A nanobody against a fungal glutathione peroxidase

A histidine on a β-strand, able to offer both a ring for packing and a backbone for hydrogen bonding, marks this site on the target, a glutathione peroxidase from Agaricales. All structures here are computed, and every effect on binding is a judgement from how a structure prediction model rates the interface, not a measurement.

Target sequence: MFPRALYSRLPLHRPRPSSSSFVLSASFFASLFHIQPAASMSVKELVDSAIAENKIAIFSKSWCPYSKKAKALFAEEFPQVQTTIFELDERDDGSAIQEYLLKVSGQRTVPNIFVNGQHVGGSDDVRASFNQGKLAQLVNA

Starting nanobody: QVQLQESGGGLVQAGGSLRLSCAASGNSLSVYSNGWYRQAPGKEREFVAAILSGGTKRYADSVKGRFTISRDNAKNTVYLQMNSLKPEDTAVYYCASGFIGYWGQGTQVTVSS

Modelled complex:
């Protein structure tokens, strides 16, 4: 990575040993890769990495009309830039992510939008930034 | 590239006021979201206030109604007006440009009872 720590809890099978006889020695693989399927990243680590590692990060809920508006703005006006979306209603840790975002940004609501590490805000905020010509500067920074 | 310099901290009696300043050199602050964070001894750094690129102001609940953030684009400076100060406001206050970005050196605020 894995800039992406954990995948969302989408319907992936949990890894489980299929045979005890070839279960890799944890100490042997741990020293080789430094990649452990650790229990989980903290919410702080997850959110901070998402914001640092993605040009455009949107914390969203899949049903939210304002989240849809924000996604549409980026798709229409910055189609060449990848937008990374975190659907909080589809994650077990979604509420904890919102609480952390409130703690560090002052905003609980979705969409919660970050561009190049900058907190842009919600749907109305991103539209205002766009209309003032500032959003393009943030994206291209 | 933004370099940030905080000033305006000091010792003040409870109920008093201070105005913190964060002067930036380099790029204009008006494009970025600008904020204030604080850290008391032995505690995590916590959010205080921000002014977003689109102009919206955000405040932590603990300071809402007492603190006001503002930005003077001509001076490339962000301010935090702190009124009705309480001992629990004692901390090092840091100016930040962006959520994960540039941080100043901090300015100490001490509120005595």
């Amino acid at each position: 990575m894995f800039p992406r720590a954990l995948y969302s809890r989408l319907p992936l099978h949990r890894p489980r040993p299929s045979s005890s006889s070839f279960v890799l020695s944890a100490s042997f693989f741990a020293s080789l890769f430094h990649i452990q399927p650790a229990a989980s990243m903290s919410v702080k680590e997850l959110v901070d990495s998402a914001i640092a590692e993605n040009k455009i990060a949107i914390f969203s809920k899949s049903w939210c009309p304002y989240s849809k508006k924000a996604k549409a703005l980026f798709a229409e006006e910055f189609p060449q830039v990848q937008t990374t979306i975190f659907e909080l209603d589809e994650r077990d840790d979604g509420s904890a992510i919102q609480e952390y975002l409130l703690k560090v940004s002052g905003q609980r609501t979705v969409p919660n939008i970050f561009v190049n590490g900058q907190h842009v805000g919600g749907s109305d905020d991103v539209r205002a930034s766009f209309n003032q010509g500032k959003l393009a500067q943030l994206v291209n920074a | 590239q933004v370099q940030l310099q905080e000033s305006g901290g000091g010792l003040v009696q409870a109920g008093g006021s201070l105005r913190l300043s964060c002067a930036a050199s380099g790029n204009s602050l008006s494009v970025y979201s600008n904020g204030w964070y604080r850290q008391a001894p032995g505690k995590e750094r916590e959010f205080v206030a921000a002014i977003l690129s689109g102009g919206t102001k955000r405040y932590a609940d603990s300071v809402k109604g007492r603190f006001t953030i503002s930005r003077d684009n001509a001076k490339n400076t962000v301010y935090l007006q702190m009124n009705s100060l309480k001992p629990e406001d004692t901390a090092v206050y840091y100016c930040a440009s962006g959520f994960i970005g540039y941080w100043g050196q901090g300015t100490q605020v001490t509120v005595s009872s």

Numbering runs sequentially along each chain and follows no antibody scheme. The histidine, His119, meets Ser33 and Leu52 from the nanobody's first two binding loops, CDR1 and CDR2. To one side, Phe99 of CDR3 rests on target Ile51, Val104 and Phe114. To the other, Arg58 of CDR2 pairs with target Asp125. Each candidate is made from, and compared with, the best design so far, called the parent sequence. Mutations are always in the binder.

(1) Val31Lys, Tyr32Trp, Asn34Gln and Ser53Val together are predicted to boost binding. In CDR2, Ser53 hydrogen-bonds to target Ser129 and Lys134, whereas valine pairs its backbone with that of target His119 and nestles against Val120, Lys134 and Leu138. In CDR1, Trp32 keeps the tyrosine's contacts with target Gln118 and Leu138 and adds Ala141. Lys31 retains target Gln137 but loses Leu138, and position 34 has no lasting contact in either form. Better nonpolar burial is a plausible cause, though no single mutation can take the credit. All four are carried forward.

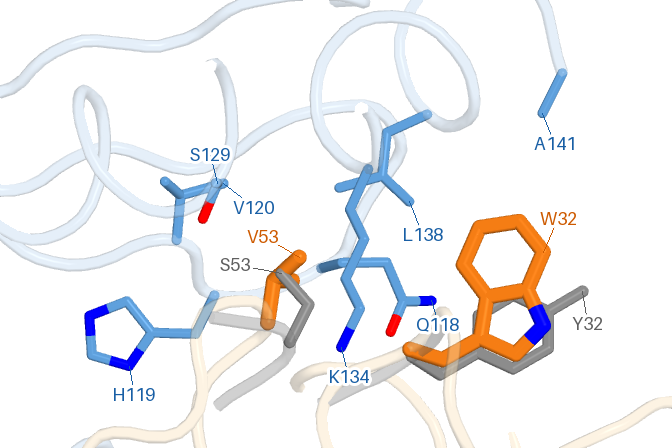
Ser53Val and Tyr32Trp near target His119, Val120 and Leu138, with the old binder laid onto the new pose, old side chains gray, new ones orange and target residues blue. Here and below, any dashes link polar atoms that lie close in one sampled model; the text goes by what most predictions agree on, which may be fewer bonds.

(2) With Leu52Gln, Gly54Ile, Phe99Gln and Tyr102Ile, predicted affinity falls sharply. The candidate cannot be placed reliably on the target, so only the old contacts offer clues. Leu52 covers target His119 and Val120, Phe99 sits on a nonpolar patch, and polar glutamine probably suits neither place. The Gly54 backbone bonds to target Ser129 and Gln132, while Tyr102 has no steady partner.

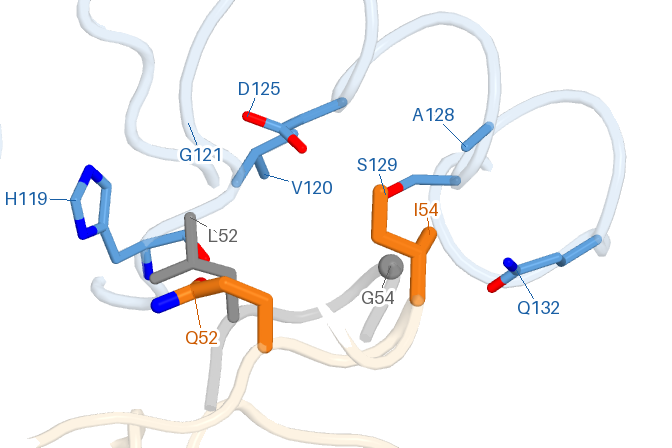
Leu52Gln and Gly54Ile laid onto the earlier pose, beside target His119, Val120, Ser129 and Gln132.

(3) Leu52Pro with Gly54Ser is far inferior by the score, and no dependable complex emerges. Proline may forfeit the leucine's packing on target His119 and Val120. Both mutations also narrow the backbone shapes open to CDR2, but their effects cannot be separated.

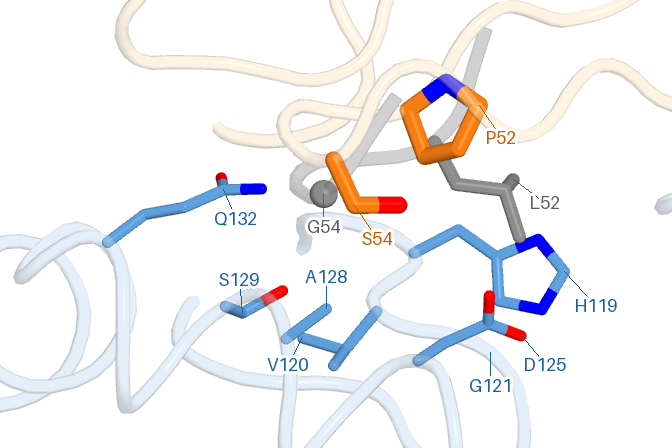
Leu52Pro and Gly54Ser superimposed on the earlier pose, with target His119, Val120 and Ser129.

(4) For Ser30Gly, Ser33Leu, Leu52Phe and Phe99Arg, the predicted effect is strongly negative. The binding geometry is left uncertain. Leucine lacks the hydroxyl that Ser33 offers to target Gln118 and His119, phenylalanine adds bulk beside that histidine, and arginine would bring a charge to the nonpolar patch. Any of these could be responsible. Ser30 reaches target Lys134 through its backbone, which glycine retains.

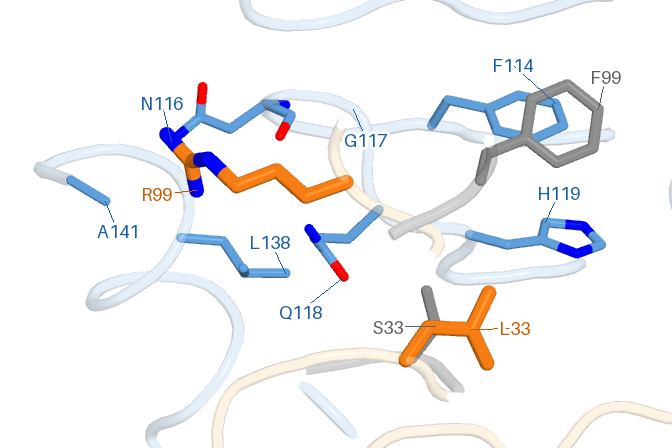
Phe99Arg and Ser33Leu laid onto the earlier pose, near target Phe114, Gln118 and His119.

(5) Trp32His, Ser33Asn, Gly98Arg and Phe99Met make the modelled interaction much weaker, with no settled placement. Histidine offers less surface than Trp32 to target Gln118, Leu138 and Ala141, and asparagine may misalign the hydrogen bonds of Ser33. In CDR3, Gly98 only grazes target Gly117 and Gln118, where arginine might not fit, and methionine lacks the flat ring of Phe99. The blame cannot be apportioned.

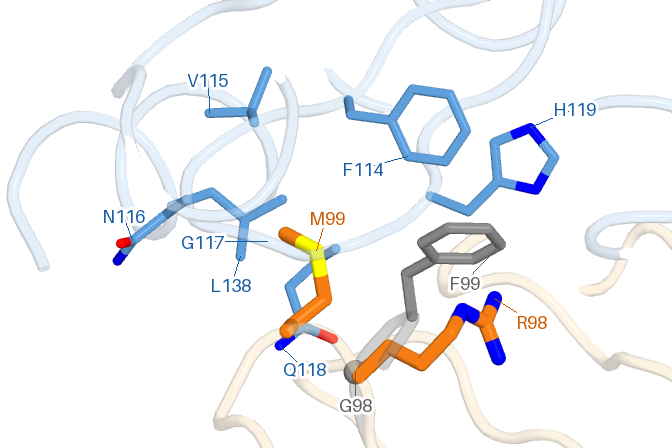
Phe99Met and Gly98Arg overlaid on the earlier pose, with target Phe114, Gly117 and Gln118.

(6) Leu52Phe and Gly54Tyr are predicted to diminish binding greatly. No trustworthy arrangement is found. One or both rings may crowd CDR2 where it lies against target His119, Ser129 and Gln132.

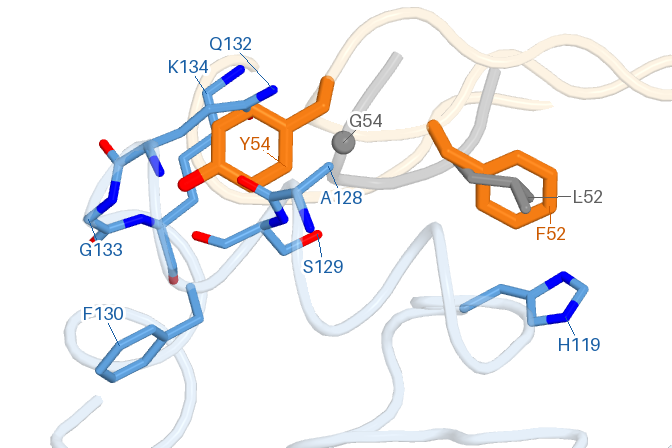
Gly54Tyr and Leu52Phe laid onto the earlier pose, beside target His119, Ser129 and Gln132.

(7) Arg58Tyr alone makes predicted affinity fall steeply. The arginine forms a salt bridge with target Asp125 and both lies against and hydrogen-bonds to target Gln107. The tyrosine's contacts cannot be assigned, but a neutral ring cannot replace the charge pair, which is the likely loss.

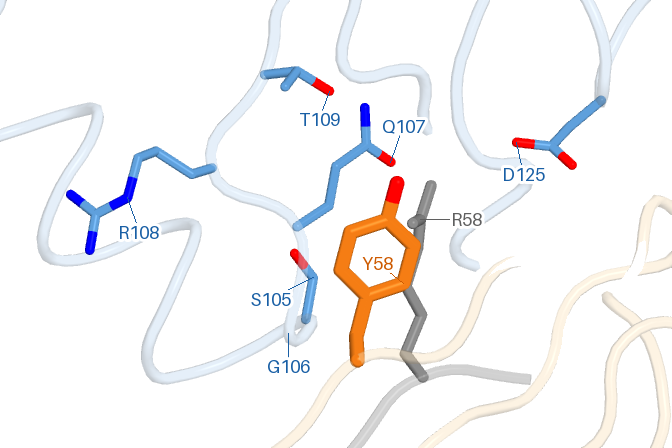
Arg58Tyr with target Gly106, Gln107 and Asp125.

(8) With Ser30Gly and Thr56Ser, the modelled interaction gets stronger. Gly30 preserves the backbone hydrogen bond to target Lys134. In CDR2, Ser56 keeps the hydrogen bond to target Asp125 while giving up the threonine's packing there. The binder shifts, perhaps helped by the smaller residues, but the contacts do not explain the gain. Both mutations join the parent sequence.

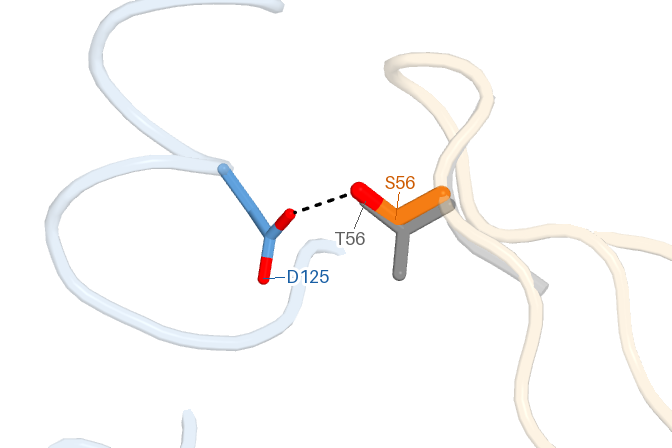
Thr56Ser beside target Asp125.

(9) Ser97Thr leaves predicted affinity essentially unchanged. Either side chain at this CDR3 position only brushes target Gln118, so the added methyl group seems to have little to act on. The binder moves and Phe99 loses a contact with target Ser105, at no evident cost. Serine stays.

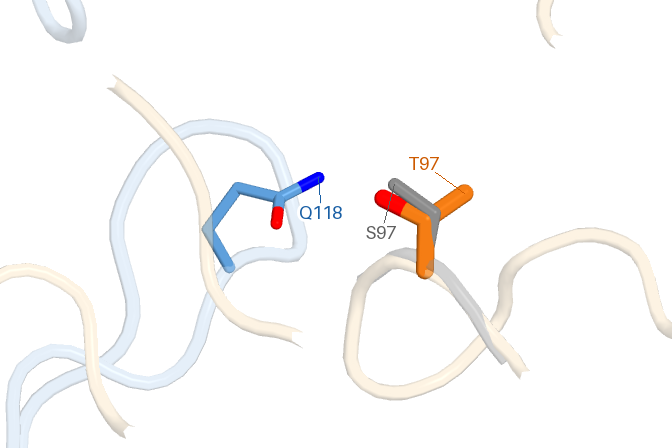
Ser97Thr beside target Gln118.

(10) The candidate bearing Gly30Leu, Ser33Gly, Leu52Ser and Gly54Leu is far inferior by the score. Its position on the target is unresolved. Trimming positions 33 and 52 would remove packing from target His119, while the new leucines replace glycines whose backbones bond to target Lys134, Ser129 and Gln132. Either kind of change could contribute.

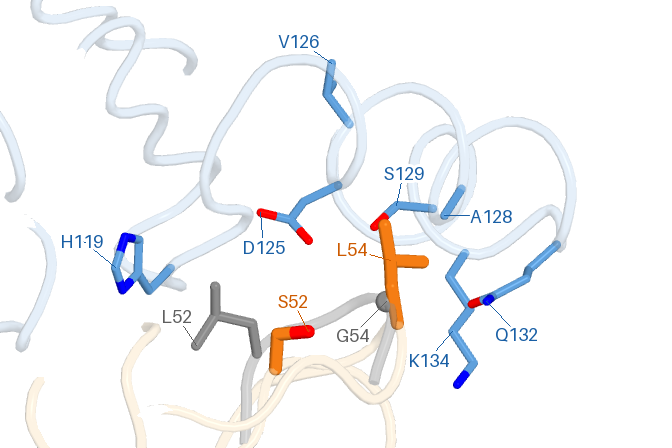
Gly54Leu and Leu52Ser superimposed on the earlier pose, near target His119, Ser129 and Gln132.

(11) Leu52Phe by itself has a strongly negative predicted effect, and yields no reliable complex. Nonpolar character is apparently not enough against target His119 and Val120, where the branched leucine probably fits a space that a larger, rigid ring cannot. This mutation could suffice to explain candidates 4 and 6.

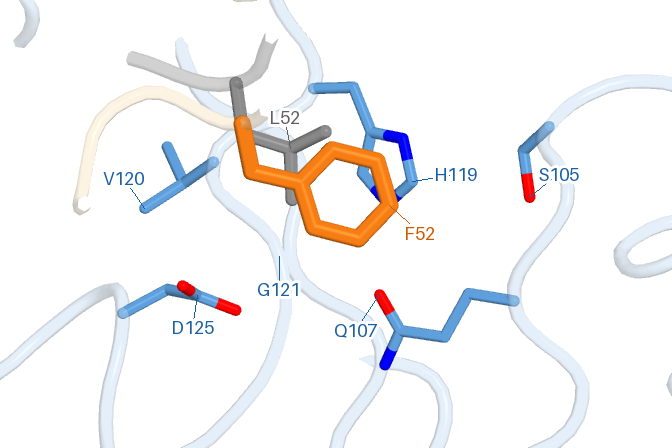
Leu52Phe with target His119, Val120 and Gly121.

(12) Arg58Asn is predicted to diminish binding severely. The arginine's links to target Gly106, Gln107 and Asp125 vanish, and the binder adopts a different pose in which Asn58 hydrogen-bonds to the backbone of target Glu53. Two unlike neutral replacements thus point to a need for positive charge with long reach.

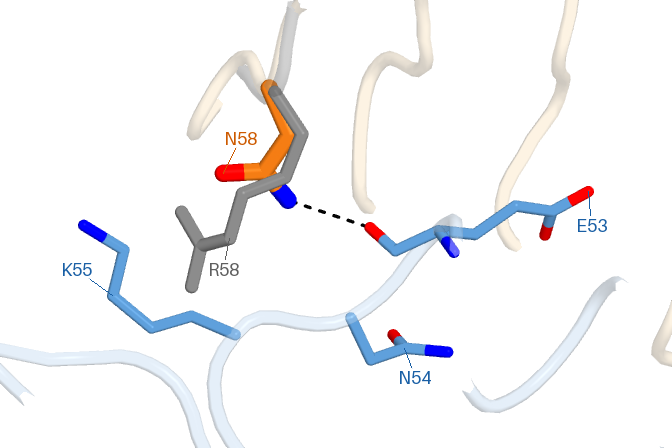
Arg58Asn near target Glu53, Asn54 and Lys55, with the old binder laid onto the new pose.

(13) With Gly101Leu, predicted affinity rises. Neither residue at this CDR3 position touches the target steadily, so the effect is presumably indirect, perhaps through loop shape. As the binder shifts, Phe99 gains packing on target His119 and Ile100 on target Val104. In exchange, Trp32 leaves target Leu138 and Phe99 loses its backbone hydrogen bond with target Gly117. The leucine enters the parent sequence.

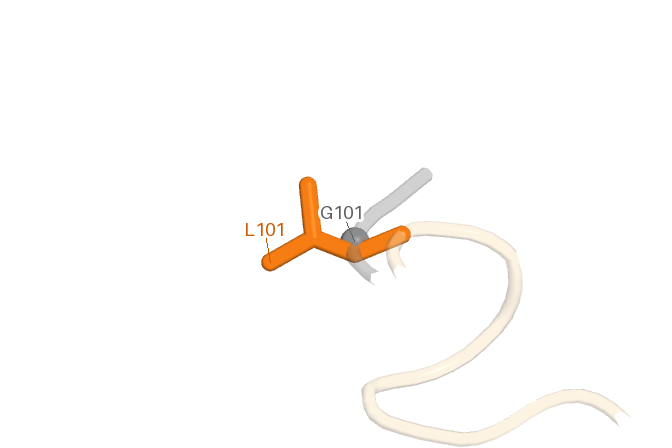
Gly101Leu, with no target residue near enough to be drawn.

(14) Gly54Arg makes the modelled interaction weaker. The arginine lies along target Asp125, Ala128 and Ser129 and forms a salt bridge with the aspartate, but the glycine's backbone bonds to target Ser129 and Gln132 disappear. Gly30 also loses its bond to target Lys134, although CDR1 gains other contacts. The new charge pair may add little because Arg58 already engages that aspartate. Glycine is retained.

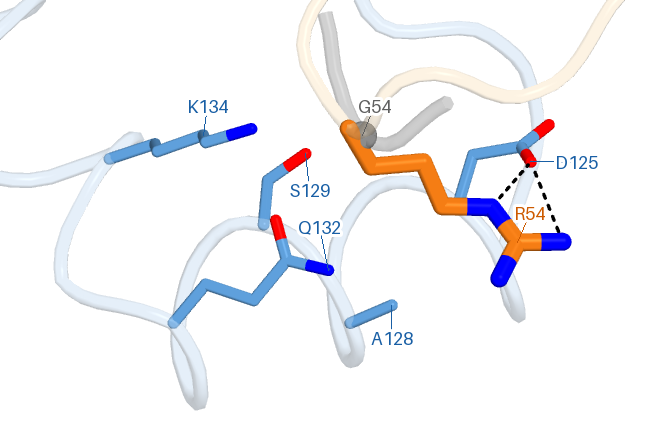
Gly54Arg with target Asp125, Ala128, Ser129 and Gln132.

(15) For Phe99Gly, the predicted effect is large and negative. The ring spans target Ile51, Val104, Ser105, Phe114 and His119, and glycine keeps none of these contacts. Gly30 and Val53 also part from target Lys134. Uncovering the nonpolar patch is the most likely cause, and the parent sequence stands.

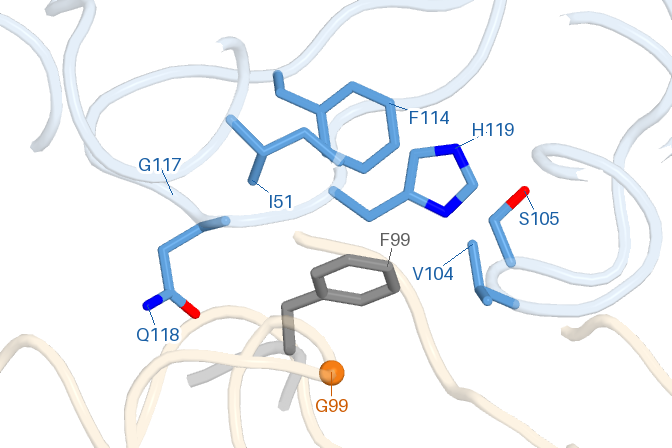
Phe99Gly with target Ile51, Val104, Phe114 and His119.

The best design overall is candidate 13, far superior to the start by the score and with a confidently predicted interface. It carries Ser30Gly, Val31Lys, Tyr32Trp, Asn34Gln, Ser53Val, Thr56Ser and Gly101Leu.

Final nanobody: QVQLQESGGGLVQAGGSLRLSCAASGNSLGKWSQGWYRQAPGKEREFVAAILVGGSKRYADSVKGRFTISRDNAKNTVYLQMNSLKPEDTAVYYCASGFILYWGQGTQVTVSS

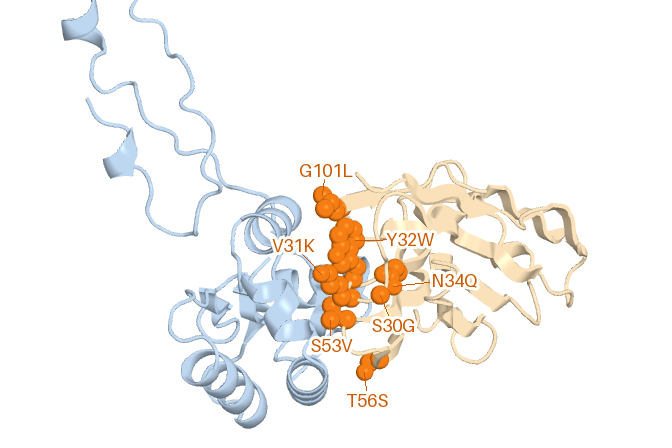
The whole final complex, with the target pale blue, the binder pale orange and side chains that differ from the start as orange spheres.

The predictions favor three binder anchors: an aromatic Phe99 on target Ile51, Val104 and Phe114, an aliphatic Leu52 on target His119 and Val120, and a long, positive Arg58 at target Asp125. Around them they favor glycine at 54, whose backbone bonds to the target helix, and leucine over glycine at 101. Small hydroxyl side chains at 33 and 56, valine at 53 and tryptophan at 32 also appear suitable, on evidence from combined mutations only. The changes to avoid are a phenyl ring at 52, a neutral residue at 58, removal of the ring at 99, and added contacts at 54 that come at the cost of backbone hydrogen bonds.